The target was the cobBQ-type GATase domain of cobyric acid synthase from Photorhabdus laumondii subsp. laumondii.

Target sequence: ALDITVIRLPHIANFTDFNALAVQPDVRLRYVTQPSALQPSDLIILPGSKNTLGDLQWLRQNGLADALLTAHQAGVPVIGICGGYQMLGKRIIDGVESGIEQMDGLGLLDMETRFAHEKVTTRVNGNCLLALPGLLSECVEQPIRGYEIHMGSSLLGADATPFIDITERNGQSGGWCDGAVNREGSVMGSYIHGLFDSANF

Starting minibinder: HHRNFGRKAMILLFQLINALITKQYILDLADNADDEDDREDFEFFVGVFGDEDDVKGLSVEEKAEKLRKVFDGMMASLIAKLRKLLS

In silico complex, binder last:
């Protein structure tokens, strides 16, 4: 069975509806708050947070940050969503109203985030662009339709690659990127929610 | 032991997780539709994911149920694809 572990952040956003995974006979889904419970896992999810900086501090104080890094070093892939995605980077800079200059992220993605207090919501269209390696590889280009919700912006360094190509924002054509994946494809996240193959509607 | 997902499986997992999160967010907005900002955000998602002819004239609760079915169908498809890759 596939062991999927969600870190139950104190200010977790979107707490309640992984039940569609939990009813699958091939999947075990768990919410955890203790470092010892992170392994064994086949996948760890770092979800969105209503208080990203506070929950990142909690992860460190609880020992979950160290346990997550250890699990990833042992080969467990990690997915971060919104605030969880921001936590995966190297730094979060609170550049708006707080007086906090920066906080170190978990360091799993080569990225920096400048935090903002105003929520931004936009409709997006684009493509999800990831190539698969080797004999099992195929070039995956999936059209997507979804939305952005974020409280900040992120810059990627050399060791992270965007995997979402945004072609429209609120009906305006353009060229933007979202998402980050590390070199080995074991850590990924994005601000964009609802990453659907639009042909499957 | 190391677990090495291919990138295709990681994309499917990412899509599935986003679908679950989006579904719950939309349903929470519908539950709080007395708030004007939450109602406006809910109607935004009806415009993104709803079939205009199918949702016209429906109550908030009826629109939310239509969207629930859209997301449930998509998640079932993604789970089926993921199961094939990991079997």
């Amino acid at each position: 069975a596939l062991d999927i572990t969600v870190i139950r952040l104190p200010h977790i956003a979107n707490f309640t509806d992984f039940n569609a995974l939990a009813v699958q006979p091939d999947v075990r889904l768990r919410y955890v708050t203790q470092p010892s419970a992170l392994q064994p896992s086949d996948l760890i999810i770092l979800p969105g947070s209503k208080n990203t900086l506070g929950d990142l501090q909690w992860l460190r104080q609880n020992g979950l940050a160290d346990a997550l890094l250890t699990a990833h070093q042992a080969g467990v892939p990690v997915i971060g969503i919104c605030g969880g995605y921001q936590m995966l980077g190297k730094r979060i800079i609170d550049g708006v109203e707080s007086g906090i200059e920066q906080m170190d992220g978990l360091g799993l993605l080569d990225m920096e985030t400048r935090f903002a207090h105003e929520k931004v919501t936009t409709r997006v269209n684009g493509n999800c662009l990831l190539a698969l390696p080797g004999l099992l590889s195929e070039c995956v280009e999936q059209p997507i339709r979804g939305y952005e919700i974020h409280m900040g912006s992120s810059l990627l360094g050399a060791d992270a690659t965007p995997f979402i190509d945004i072609t429209e924002r609120n009906g305006q054509s353009g060229g933007w990127c979202d998402g980050a994946v590390n070199r080995e494809g074991s850590v990924m996240g994005s601000y964009i929610h609802g990453l659907f193959d639009s042909a499957n509607f | 032991h190391h677990r090495n997902f291919g990138r295709k499986a990681m994309i499917l997992l990412f899509q599935l997780i986003n679908a679950l999160i989006t579904k719950q967010y939309i349903l929470d907005l519908a539950d709080n539709a007395d708030d004007e900002d939450d109602r406006e955000d809910f109607e935004f998602f009806v415009g993104v994911f709803g079939d205009e002819d199918d949702v016209k004239g429906l109550s908030v609760e009826e629109k939310a149920e239509k969207l629930r079915k859209v997301f449930d169908g998509m998640m079932a498809s993604l789970i089926a694809k993921l199961r094939k890759l990991l079997s």

All structures and outcomes described here were computed, and none was verified experimentally.

The binder mutant R7P+I11A+L20I was predicted to boost binding slightly over the starting design. In helix 1, position 7 traded target L132 and a backbone hydrogen bond with target R183 for packing against target L135. Position 11 left target L130, while I20 retained target F18 and L21. The replacements' contributions could not be separated, and all were carried forward as the reference, the best design so far.

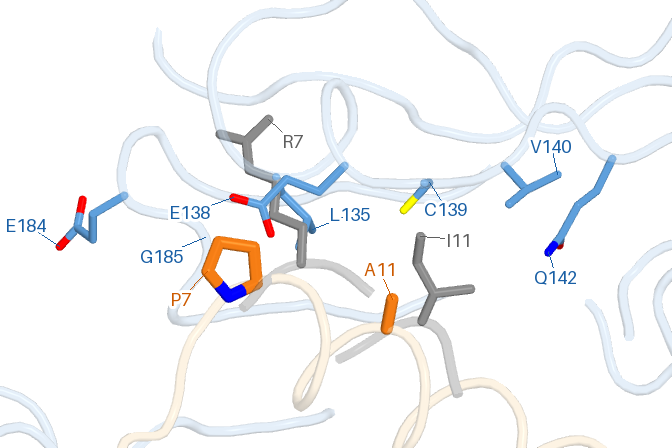
R7P+I11A near target L135 and E138, with old side chains in gray, new ones in orange and target residues in blue. In every panel, a dashed line is a polar contact in that particular model; the discussion ignores those that don't recur across predictions.

V48E was predicted to leave binding essentially unchanged and was not kept. This helix 2 position exchanged packing against target R145 for a salt bridge with it. The cost of desolvating the charges may have offset their attraction.

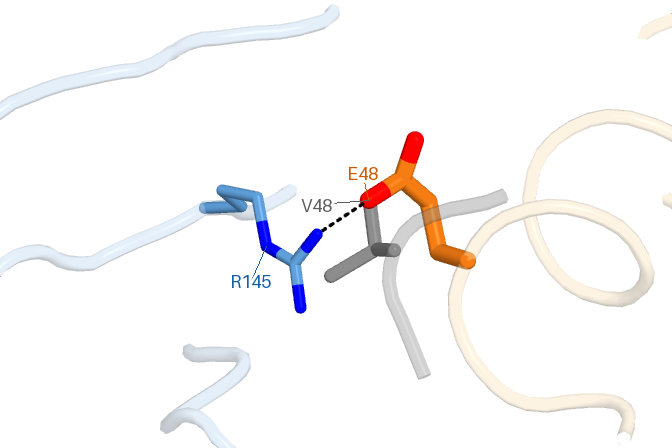
V48E beside target R145.

For T22I, the prediction was harmless but no better, so the reference stood. In helix 1, threonine had only grazed target H193 and G194, whereas isoleucine rested against target Y147 and L195. Contacts lost by binder M10, L16 and I17 possibly cancelled that gain.

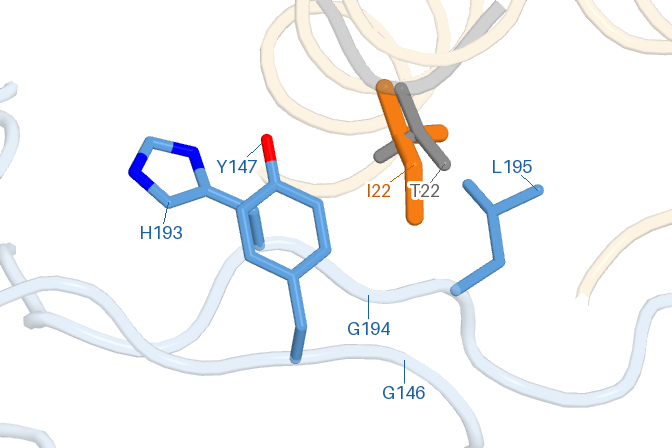
T22I with target Y147, H193, G194 and L195.

Q15S+F71I had little predicted effect on binding and was set aside. Serine in helix 1 gave up most of glutamine's contact with target F196 and F201, and position 71 in helix 3 lost target L195. The binder shifted, but the contacts did not explain why these losses were tolerated.

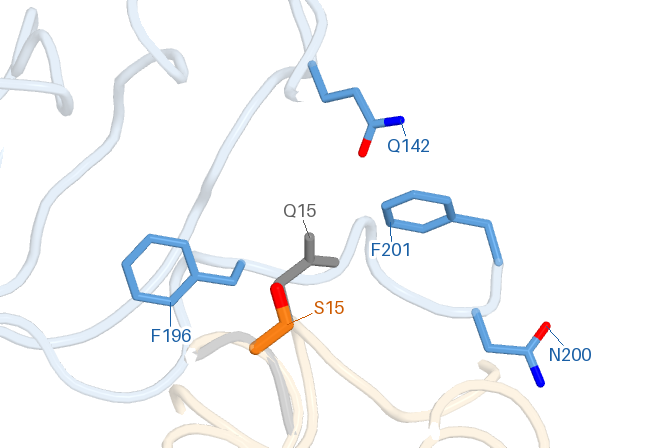
Q15S near target F196 and F201.

K8E+Y25L+R68H was predicted to be helpful and became the reference. In helix 1, L25 kept tyrosine's contacts with target Y147 and I149 and added target H193, perhaps reflecting a better aliphatic fit. Binder E8 met target P133 but lay near the like-charged target E138. Position 68, in helix 3, made no stable contact before or after. No single replacement could be credited.

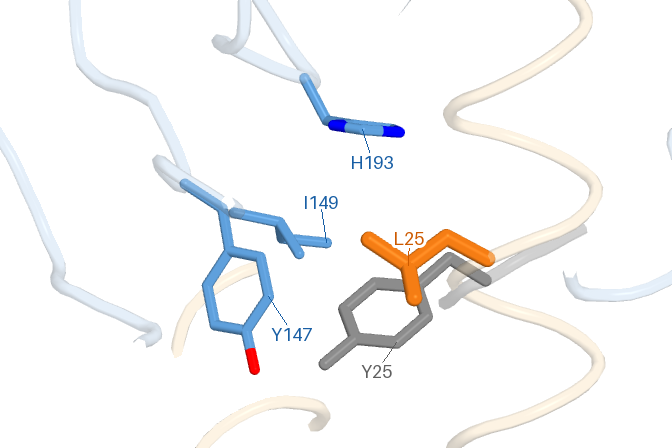
Y25L among target Y147, I149 and H193.

I17A was predicted to boost binding greatly and was carried forward. Isoleucine in helix 1 had contacted target F18, I45, I79 and I81; alanine kept only I45 and I79 of these. The binder repositioned, and its F14 gained target I164 and F196. The branched side chain had probably been too bulky for this hydrophobic patch, where a methyl group let the helix settle more favorably.

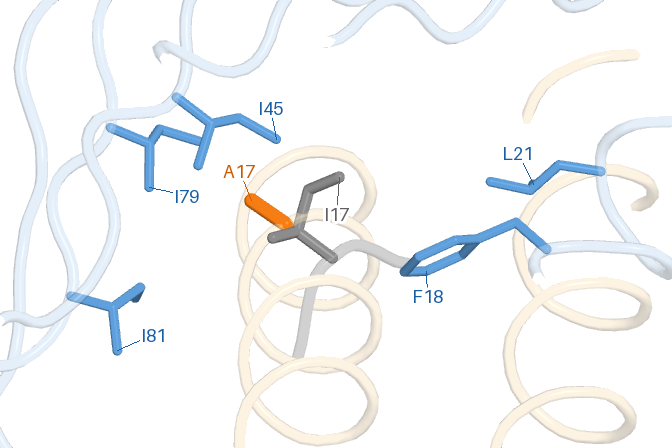
I17A facing target F18, I45, I79 and I81.

S77V, in helix 3, was predicted to be neutral and was not retained. Valine reached target F201 where serine had no lasting partner, but binder contacts with target F18, A20 and L21 were lost elsewhere, possibly evening the balance.

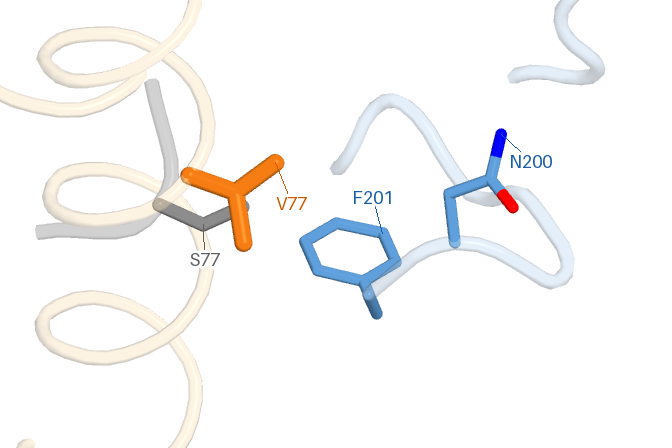
S77V beside target N200 and F201.

Predicted binding hardly moved with L27N+D31S+F49Y, leaving the reference in place. In helix 1, N27 hydrogen-bonded to the backbone of target N14, while position 31 lost its bond to that residue. In helix 2, Y49 formed hydrogen bonds to target D197 and the target G194 backbone. The binder shifted and its F14 and N18 lost some packing, which may have countered the polar gains.

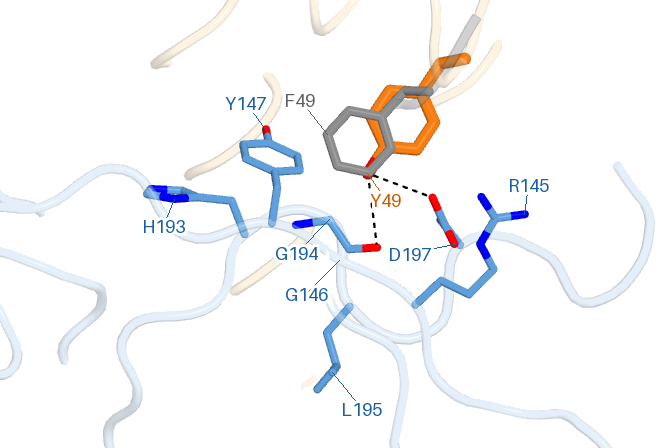
F49Y with target Y147, G194 and D197.

Q15W+F49Y+H68N was predicted to be merely harmless and was dropped. Tryptophan extended position 15 from target F196 to target Q142 and F201, Y49 bonded to the target L195 backbone, and N68 brushed target D17. Binder F14 and N18 again lost contacts, suggesting a similar trade.

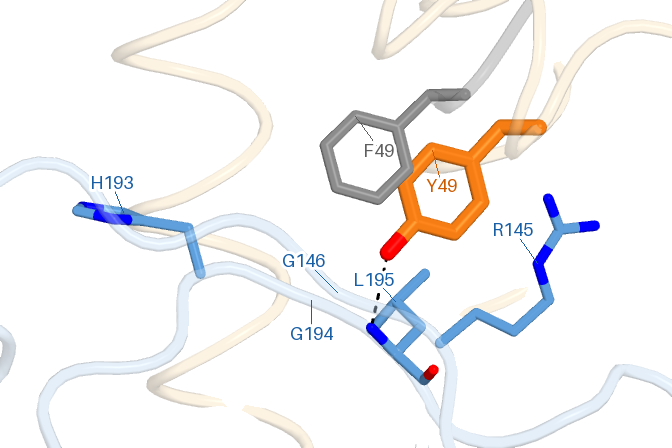
F49Y near target G194 and L195.

M74A+K81Q was predicted neither to boost nor to diminish binding, and the reference stayed. In helix 3, alanine kept target L195 but lost target F196, while Q81 turned a glancing contact with target N200 into a hydrogen bond. These effects may have balanced.

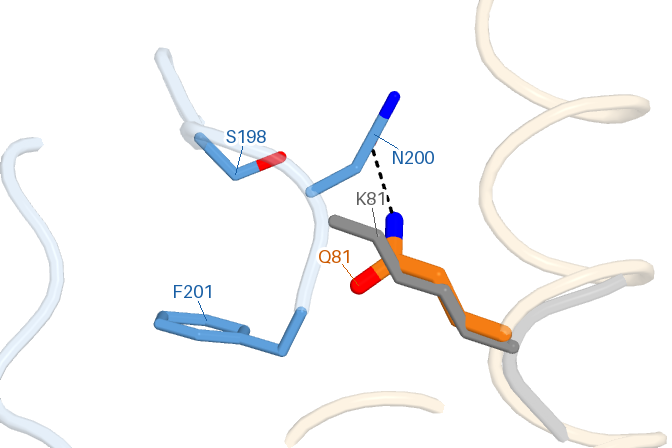
K81Q beside target N200 and F201.

No appreciable change was predicted for Q15M+M75I+A80P, which was not adopted. M15 added target Q142 and F201, whereas I75 in helix 3 held target L21 but lost target F18. Position 80 remained off the interface, and its proline carried no evident net penalty despite that residue's tendency to disrupt helices.

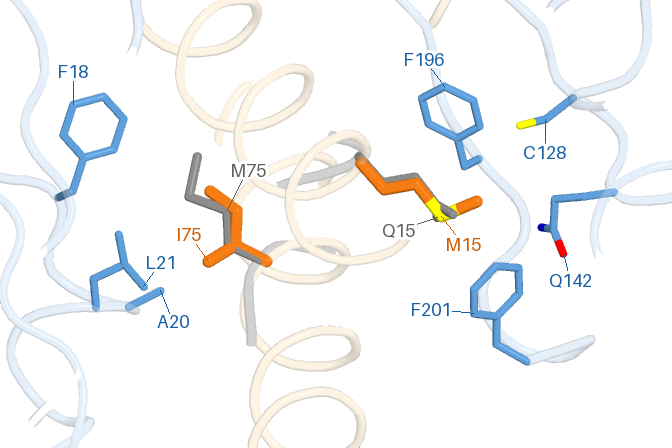
Q15M+M75I with target F18, L21, Q142, F196 and F201.

L27Q+F44G was predicted to be slightly helpful and became the reference. Position 27 left target N14 and only skimmed target T16, while glycine in helix 2 surrendered most of the packing against target Y147. Elsewhere, binder D28 gained a salt bridge with target K50, and binder V48 and F49 reached target R145. Removing the ring may have let its neighbors approach, although neither replacement was tested alone.

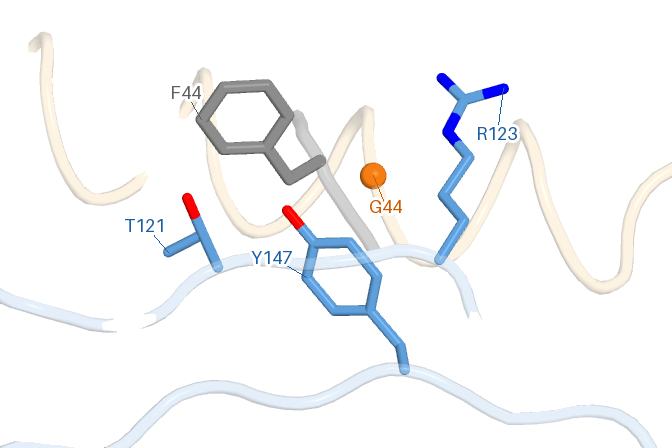
F44G near target T121, R123 and Y147.

Q15M+I21M+M74Q left predicted binding about level and was not kept. In helix 1, M15 added target L132 and F201, and M21 added target V6 to its patch of target I45, P47 and I81. Binder Q74 hydrogen-bonded to the target F196 backbone. Possibly offsetting this, binder F14 and N18 lost target I81.

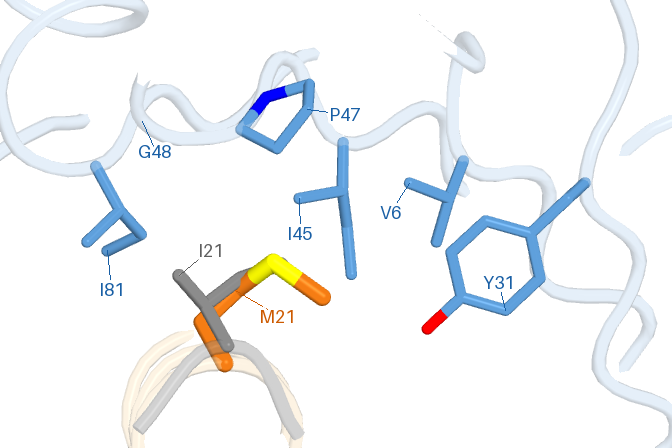
I21M among target V6, I45, P47 and I81.

H2L+H68I was predicted to be harmless without helping, so the reference held. Leucine in the N-terminal loop lost histidine's hydrogen bonds to target Q39 and S41, and I68 scarcely reached target N19. Binder H1 picked up target P40, S41 and D42, suggesting an adaptable terminus.

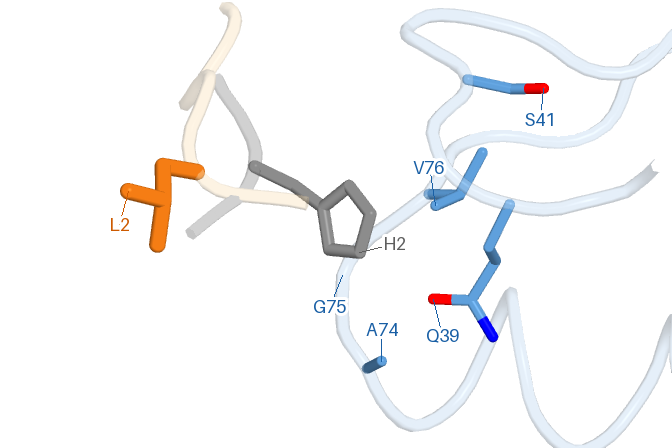
H2L near target Q39, S41, A74 and V76.

A11I+L13M+L25V was also predicted to be neutral and was not carried forward. Along helix 1, I11 reached target C128 and F163, M13 added target L2 alongside target L43, and the shorter V25 largely withdrew from target H193. Gains and losses apparently evened out.

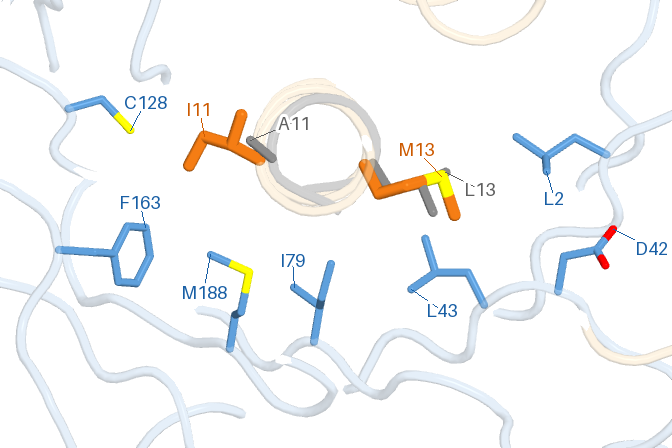
L13M+A11I with target L2, L43, C128 and F163.

The best design overall was R7P+K8E+I11A+I17A+L20I+Y25L+L27Q+F44G+R68H, a combination predicted to boost binding greatly over the start.

Its sequence was: HHRNFGPEAMALLFQLANAIITKQLIQDLADNADDEDDREDFEGFVGVFGDEDDVKGLSVEEKAEKLHKVFDGMMASLIAKLRKLLS

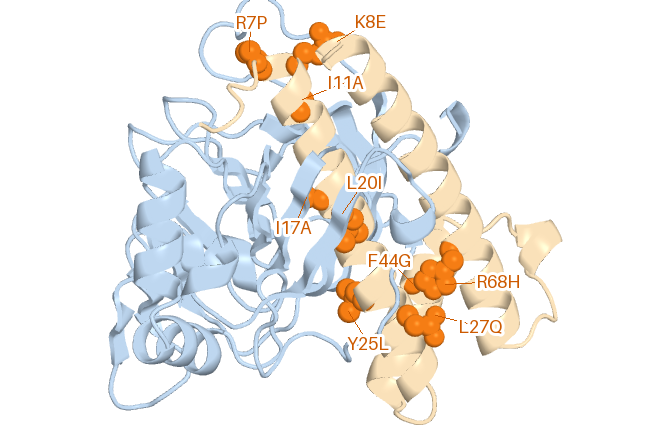
The final complex, with the target in pale blue, the binder in pale orange and side chains differing from the start as orange spheres.

Overall, the predictions favored a hydrophobic helix 1 face sized to fit the target's strands. It placed aromatic F14 against target I79, I81, F163 and M188, small A17 against target I45 and I79, and aliphatic I21 against target I45, P47 and I81, flanked by binder M10, L13 and I20. In helix 2, nonpolar F45, V48 and F49 covered the region around target R145 and Y147. Polar partners completed the modelled interface: the binder's N18 amide bonded to the backbone of target I192 and G194, while binder R3, D28, D41 and R83 formed salt bridges with target D42, K50, K119 and D26, respectively. Most of these roles rested on contacts alone.

The clearest feature to avoid was bulk at binder position 17, where alanine was strongly preferred to isoleucine. Leucine at 25 and glycine at 44 were favored only within combinations. Added packing at binder positions 15, 22 or 77, a salt bridge at 48 and hydrogen bonds at 49 brought no predicted advantage in the mutants tried, suggesting that fit mattered more than extra contacts.